A protein surface that mixes acidic side chains with a small nonpolar patch poses two problems for a binder. The patch has to be covered closely enough to exclude water, and any carboxylate that loses water in the process needs a new polar partner. Here the surface belongs to a bacterial lipoyl-binding domain-containing protein, and the binder is a nanobody. Every structure and binding outcome described below is computed, not measured.

Target sequence: MGSYKDKTNEPVEQITVEEDILVISVSGKIFDVVGDIENIDLPEEGSEIEAGDILATVVGSEEELELKAPVSGTILEVNDLFSEEITKTKNNPQSYEWLVRMEPQDPEDLVKFED

Starting nanobody: QVQLQESGGGLVQAGGSLRLSCAASGSTFRLLRSGWYRQAPGKEREQVAGIGILGRTDYADSVKGRFTISRDNDTVYLQMNSLKPEDTAVYYCAALFLGGRNPSGEYAYWGQGTQVTVSS

Here is the predicted structure of the unmutated complex.
Amino acid sequence: MGSYKDKTNEPVEQITVEEDILVISVSGKIFDVVGDIENIDLPEEGSEIEAGDILATVVGSEEELELKAPVSGTILEVNDLFSEEITKTKNNPQSYEWLVRMEPQDPEDLVKFED
Amino acid sequence: QVQLQESGGGLVQAGGSLRLSCAASGSTFRLLRSGWYRQAPGKEREQVAGIGILGRTDYADSVKGRFTISRDNDTVYLQMNSLKPEDTAVYYCAALFLGGRNPSGEYAYWGQGTQVTVSS
């Protein structure tokens, strides 16, 4: 917790909207925060989640990062190849890899993330 | 009372094609995942293809490039091309709907199966 705050001041997550679905993604900068990734806890597809609940936990060699649900809703897909795919971005920290796709309980929440 | 009904099986010569359909009835929930499985005599049931709620697909190595899974609302299809005698089996569709929970990822509903026989 404290060490990861001391080593980075940039968010590694990105939230985008695709066809009324929220897509939570993570950049290659995650390695600067947690070190080598040792484990990733992803939510169960089909489950309900409340805003602020832990959406995912990335356990690294140096730090642990908890990603929080941006809104309440339903988990539609999780990326079970995330560890493999995010490793490909290690030399390109501007790239993002999707982690979770979810449907908001309240469709008006989508406005918060649309450009 | 969800019911899954397969159709499209039959006898076909090697190199031929078949299209299987799986219709779901009795569900008011959205289809979270669906898939096609097959079981040949004396073998364990194996997954052939799967499709998720947002359209992502996966395939067994033995059918990649020859089989295509797709969905249209409550109906799931399996297009089978370049069929081989080794594809002979009873084919089952399986489904899991939103609101039906299984932490192990198992399907909650299964059809009765449709026979596919590929002659050499």

Residues are numbered sequentially along each chain, not by an antibody scheme. In the starting model, the binder's CDR1 makes salt bridges from Arg30 to target Glu103 and from Arg33 to target Glu45. Binder Leu32 (CDR1) and Leu98 (CDR3) rest against target Gly46, while Ile53 and Leu54 (CDR2) meet target Leu76. This design is the first template, meaning the best design so far, from which each variant is made.

The first variant, R30G+L98I, replaces the arginine paired with target Glu103 and a leucine lying against target Gly46. The predicted loss is large, and the nanobody can no longer be placed reliably on the target. Glycine cannot keep the salt bridge, and isoleucine moves a branch closer to the backbone, so either replacement could be responsible.

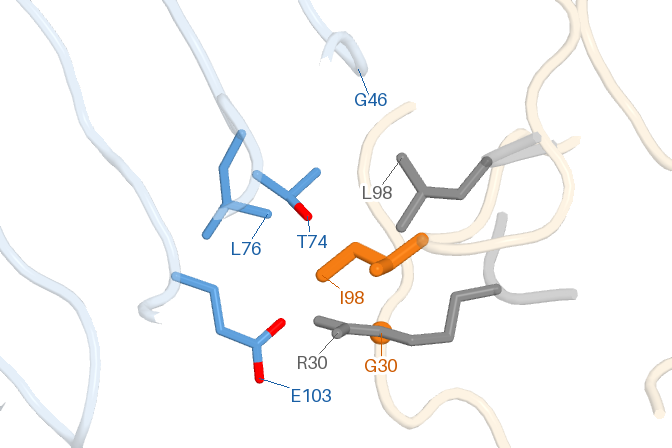
R30G+L98I near target Gly46, Thr74, Leu76 and Glu103, with old side chains in gray, new ones in orange and target residues in blue. Here and below, any dashes link polar atoms that lie close in one sampled model; the discussion ignores those that don't recur across predictions.

L32Y+L98W puts aromatic rings in place of both binder leucines that cover target Gly46. This is predicted to destabilize the complex severely, and no dependable binding geometry emerges. Because glycine has no side chain, a partner comes close to its backbone, where there may be little room for larger rings.

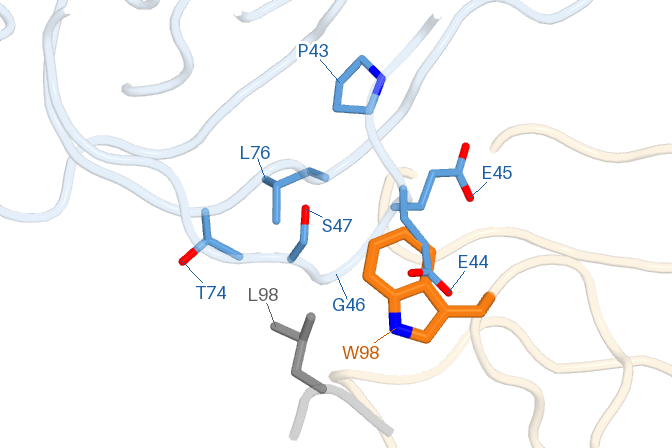
L98W, overlaid on the template's pose, beside target Glu44, Glu45, Gly46, Thr74 and Leu76.

In L54W+N102K, the CDR2 leucine being replaced sits against target Leu76, Glu77 and Arg101, and the CDR3 asparagine only grazes target Glu44. The modelled interface deteriorates sharply, leaving the new contacts uncertain. A lysine near a glutamate seems chemically reasonable, which casts suspicion on the bulk of tryptophan without isolating it.

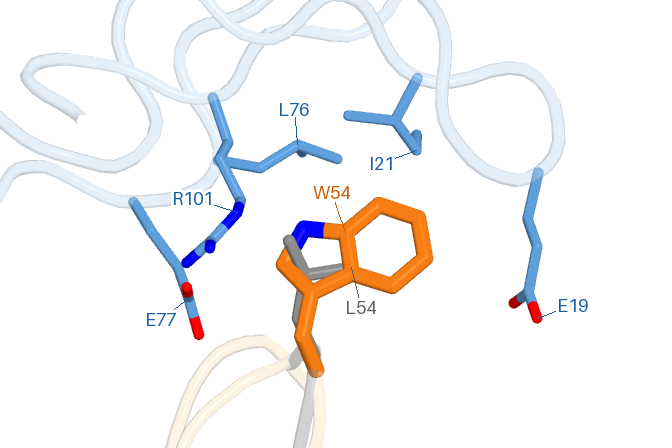
L54W, superimposed on the template's pose, with target Ile21, Leu76, Glu77 and Arg101.

L32E+L54W combines that tryptophan with a glutamate in place of the CDR1 leucine on target Gly46. A large predicted loss follows, with no trustworthy arrangement of the two proteins. Besides any crowding by the ring, the glutamate may be costly because it trades a nonpolar contact for a negative charge near target Glu45.

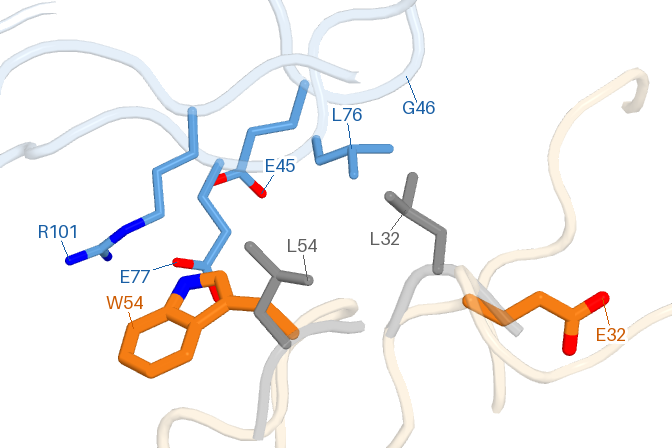
L32E+L54W, laid onto the template's pose, with target Glu45, Gly46, Leu76, Glu77 and Arg101.

R101K+N102Y alters two neighbors in CDR3. The binder's own Arg101 has no lasting contact with the target, and its Asn102 brushes target Glu44. Predicted stability is essentially unchanged, and the template is kept. Lys101 finds no steady partner and Tyr102 still only skims Glu44, suggesting that both positions are peripheral. Elsewhere, binder Arg56 gains a salt bridge to target Glu77, with no evident net benefit.

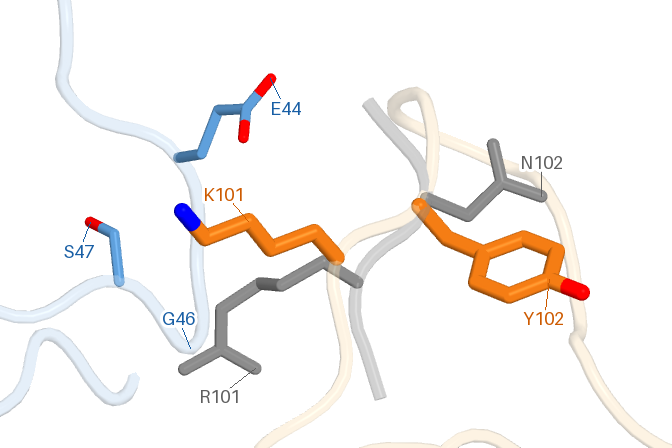
R101K+N102Y shown with target Glu44, Gly46 and Ser47.

L54F+L98P changes the CDR2 leucine that meets target Leu76, Glu77 and Arg101, along with the CDR3 leucine on target Gly46. The pair is predicted to destabilize the complex greatly, and the binder's position becomes unclear. Phenylalanine may be too large for its place, or proline, which restricts the backbone and lacks an amide hydrogen, may reshape CDR3.

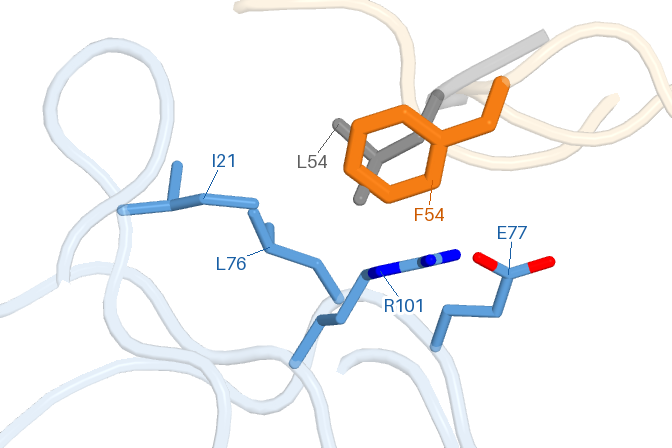
L54F among target Ile21, Leu76, Glu77 and Arg101.

Both replacements in L98F+P103Y fall in CDR3, where Leu98 contacts target Gly46 and Pro103 lightly touches target Glu44. The result is a steep predicted loss, without a reliable model of the new contacts. Crowding near Gly46 is one plausible cause, though the tyrosine could also fit poorly in the loop.

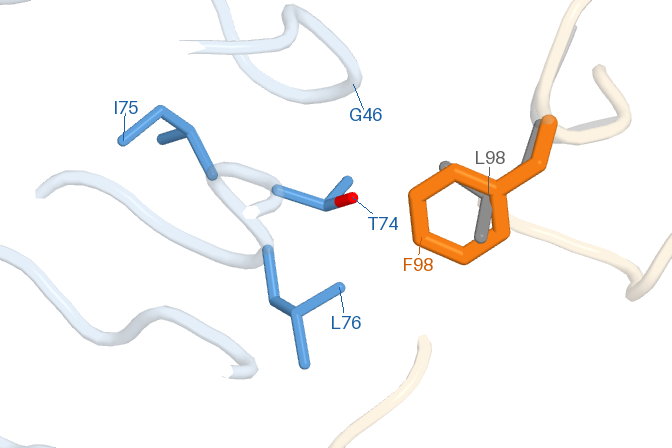
L98F, overlaid on the template's pose, next to target Gly46, Thr74, Ile75 and Leu76.

T28S+L96D involves a CDR1 threonine and a CDR3 leucine, neither in steady contact with the target. The modelled interface deteriorates badly, and no clear binding mode remains. The contacts do not explain this result, although an indirect effect on loop shape is possible.

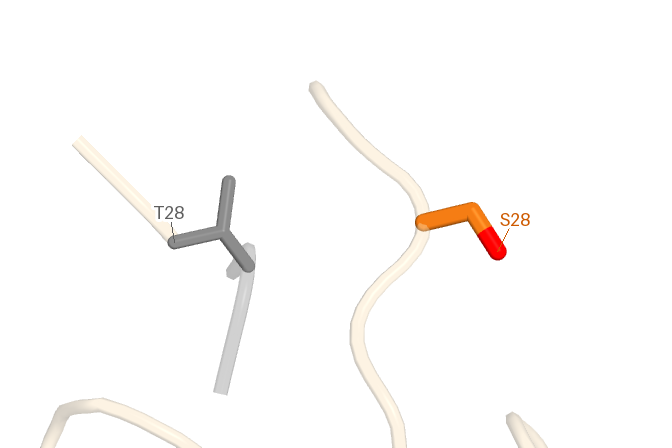
T28S, laid onto the template's pose, with no target residue close enough to be drawn.

L54W+N102F again puts tryptophan in place of the leucine against target Leu76, Glu77 and Arg101, this time with phenylalanine replacing the asparagine near target Glu44. It is predicted to destabilize the complex heavily, and the new side chains cannot be located with confidence. Since a similar ring, tyrosine, is tolerated at binder position 102, tryptophan is the likelier cause. It accompanies a large loss with each of three different partners, which suggests limited space at position 54.

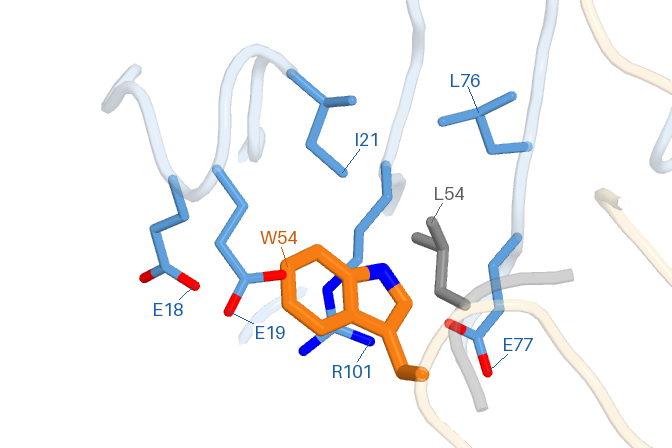
L54W with target Glu19, Ile21, Leu76, Glu77 and Arg101.

G52K+R56T moves a positive charge within CDR2. Binder Gly52 has no steady partner, while Arg56 makes only glancing contact with target Glu77, Val78, Asp80 and Trp98. The variant is predicted to stabilize the complex and becomes the template.

Binder Lys52 now lies against target Glu45 and Glu77 and forms salt bridges with Glu45 and Asp80. Binder Thr56 hydrogen-bonds to target Glu77. Position 52 probably offers a better approach to this acidic cluster, while the short hydroxyl side chain suits a carboxylate close at hand. Both residues gain contacts, so the credit cannot be assigned to just one.

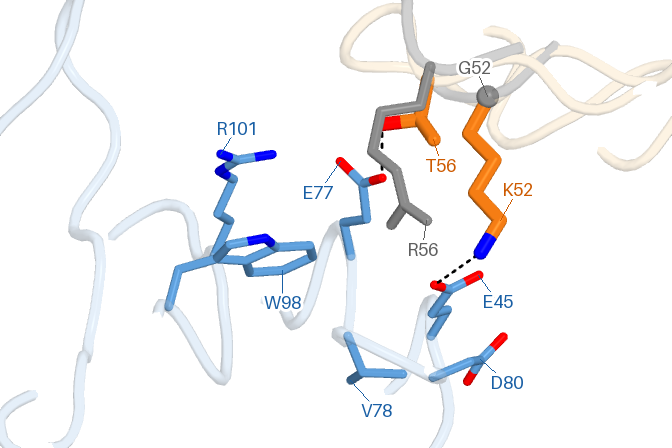
G52K+R56T with target Glu45, Glu77, Val78, Asp80 and Trp98.

L54T+L96D exchanges two binder leucines for polar residues. In the new template, Leu54 rests on target Ile21, Leu76 and Arg101, while Leu96 in CDR3 still has no lasting target contact. The modelled interface improves, and both replacements are carried forward.

Binder Thr54 sits against target Leu76, Glu77 and Arg101 and adds a hydrogen bond to Glu77. The contact with target Ile21 is gone, and binder Lys52 loses its close packing against Glu45 while keeping the salt bridge. Threonine plausibly suits this border between nonpolar and acidic surface because it offers both a methyl group and a hydroxyl. Asp96 makes no steady contact, and its contribution is unknown. Its presence here does show that a replacement from a losing pair, T28S+L96D, can be acceptable in another setting.

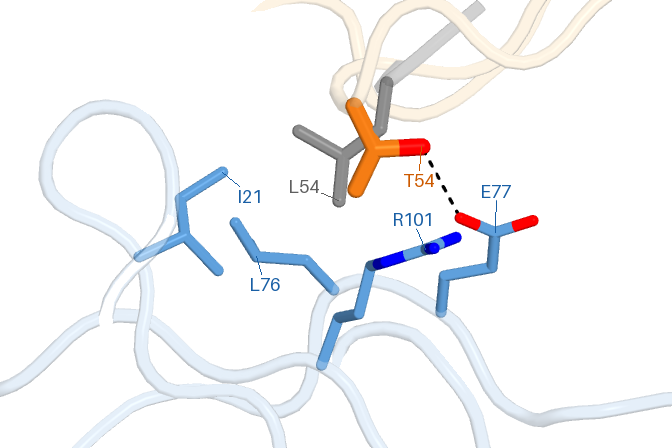
L54T beside target Ile21, Leu76, Glu77 and Arg101.

R33I+L98H replaces the CDR1 arginine that pairs with target Glu45 and the CDR3 leucine, which in this template only skirts target Gly46, Thr74 and Leu76. The predicted loss is severe, with no settled placement of the nanobody. Isoleucine cannot supply a charged partner for Glu45, a likely cost, although a polar ring at position 98 may also be unfavorable.

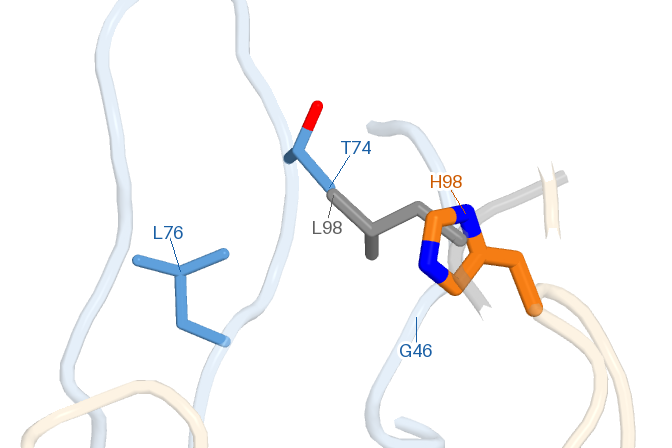
L98H, overlaid on the template's pose, with target Gly46, Thr74 and Leu76.

In R33K+I53E, lysine takes the place of the arginine bridging to target Glu45, and glutamate replaces the CDR2 isoleucine on target Leu76. The modelled interface deteriorates drastically, and the new contacts cannot be read. Glutamate would bring a charge against a nonpolar side chain, in surroundings that are already acidic. The lysine cannot be assumed harmless either, since it keeps arginine's charge but has less reach and lacks its flat array of hydrogen-bond donors.

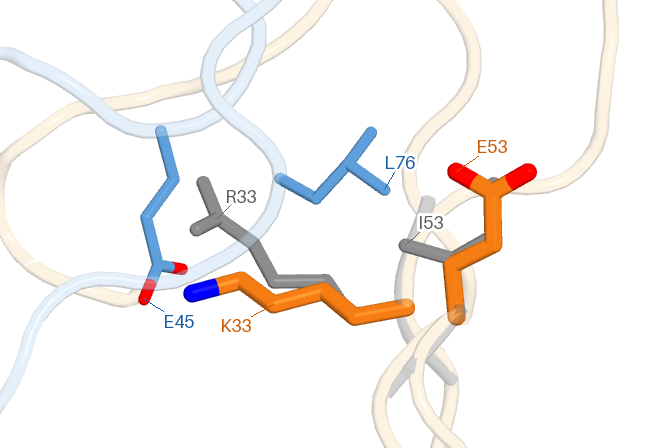
R33K+I53E, superimposed on the template's pose, with target Glu45 and Leu76.

R33Y+T54I changes the same arginine together with the threonine that touches target Leu76 and Arg101 and hydrogen-bonds to Glu77. This combination is predicted to destabilize the complex strongly, leaving no credible geometry. Tyrosine carries no positive charge for target Glu45, and isoleucine is branched like threonine but has no hydroxyl for Glu77. Two carboxylates may therefore each lose a partner at once.

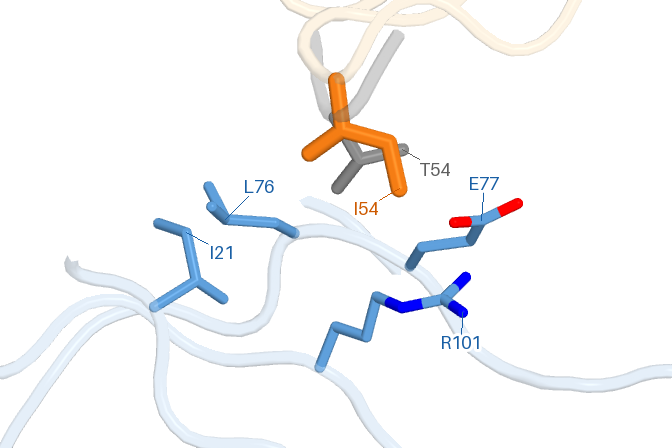
T54I among target Ile21, Leu76, Glu77 and Arg101.

K52H+I53H places two histidines side by side in CDR2. In the template, Lys52 bridges to target Glu45 and Asp80 and lies along Glu77, while Ile53 covers target Leu76. A large predicted loss results, and the binding mode is unresolved. Histidine is shorter than lysine and mostly uncharged at neutral pH, so it probably serves the acidic cluster poorly. It is also more polar than isoleucine and may be a worse match for Leu76.

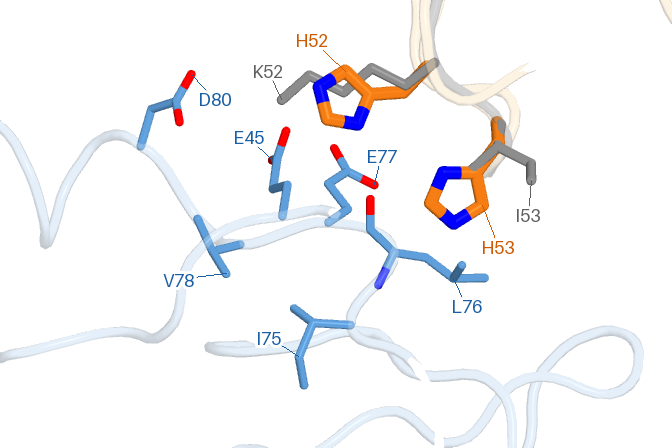
K52H+I53H with target Glu45, Leu76, Glu77 and Asp80.

I53F+L98I swaps one nonpolar residue for another at two places, the isoleucine on target Leu76 and the leucine at the edge of target Gly46, Thr74 and Leu76. The modelled interface deteriorates greatly, and the nanobody has no well-defined position. Nonpolar character alone is apparently not enough, and size or branching seems to matter at one or both sites. Both variants containing L98I fare poorly, but neither tests it alone.

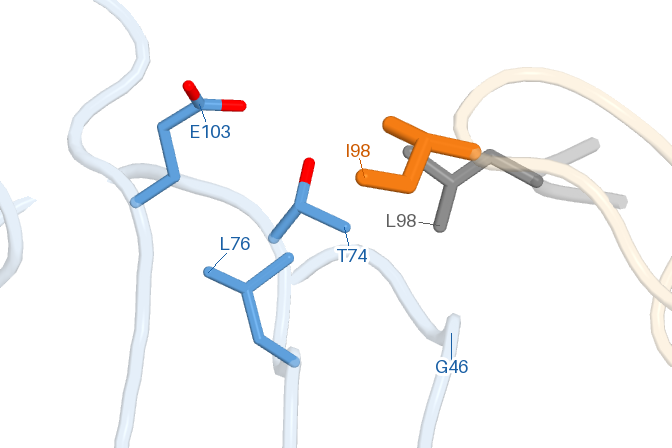
L98I near target Gly46, Thr74, Leu76 and Glu103.

F29G+P103H replaces a CDR1 phenylalanine and a CDR3 proline, neither of which has a steady target contact in the current template. The outcome is a predicted gain, and the variant becomes the template. Gly29 still has no lasting partner, and binder His103 only brushes target Glu44 and Glu45, so the contacts explain little. Introducing glycine and removing proline both give the backbone more freedom, which might let the loops settle more comfortably, but the two effects cannot be separated.

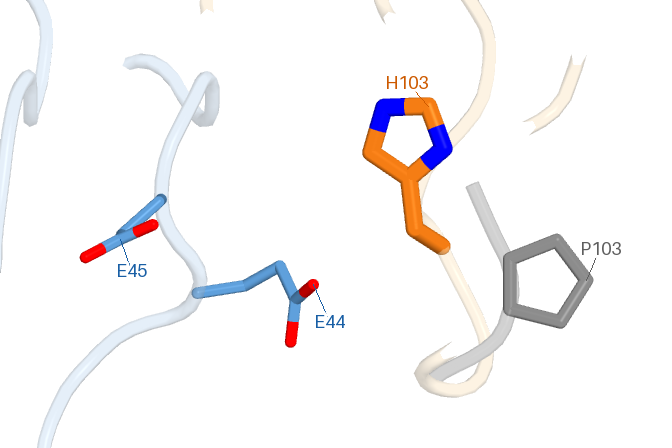
P103H beside target Glu44 and Glu45.

This last template is the best design overall, and it carries F29G+G52K+L54T+R56T+L96D+P103H. It represents a large predicted gain over the starting nanobody, although confidence in its modelled interface is only moderate.

Final nanobody: QVQLQESGGGLVQAGGSLRLSCAASGSTGRLLRSGWYRQAPGKEREQVAGIKITGTTDYADSVKGRFTISRDNDTVYLQMNSLKPEDTAVYYCAADFLGGRNHSGEYAYWGQGTQVTVSS

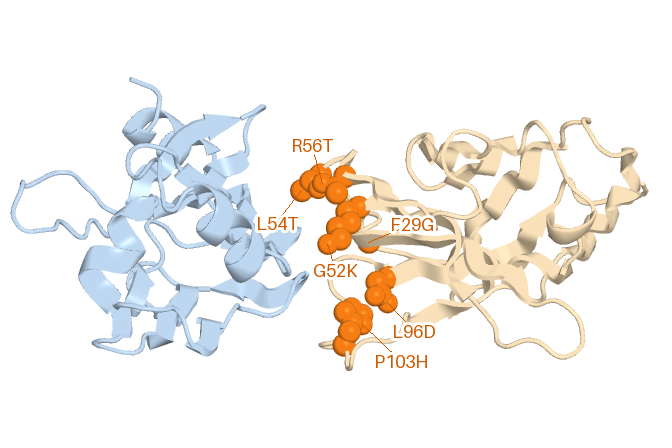
The whole final complex, with the target in pale blue, the binder in pale orange and the side chains that differ from the start as orange spheres.

Against this target, the predictions favor a binder that covers Gly46 and Leu76 with medium-sized aliphatic side chains and gives the surrounding glutamates charged or hydrogen-bonding partners. CDR1 and CDR2 carry the final interface. Long, positively charged side chains suit binder positions 30, 33 and 52: Arg30 pairs with target Glu103, Arg33 with Glu45, and Lys52, in the final model, with both Glu45 and Glu77. Binder Leu32 and Ile53 supply the nonpolar cover for target Gly46 and Leu76, respectively. Small hydroxyl side chains are favored at binder positions 54 and 56, where both threonines hydrogen-bond to target Glu77.

The predictions argue against aromatic rings at binder positions 32, 53, 54 and 98, against negative charge at 32 or 53, and against giving up the salt-bridging residues. Binder Leu98 is also best retained, despite its light contact in later templates, because every variant that alters it shows a large predicted loss. Binder positions 101 and 102 appear more tolerant. Since all replacements come in pairs, these preferences are inferred from patterns across variants, and they are firmest where the same position gives a consistent result with different partners.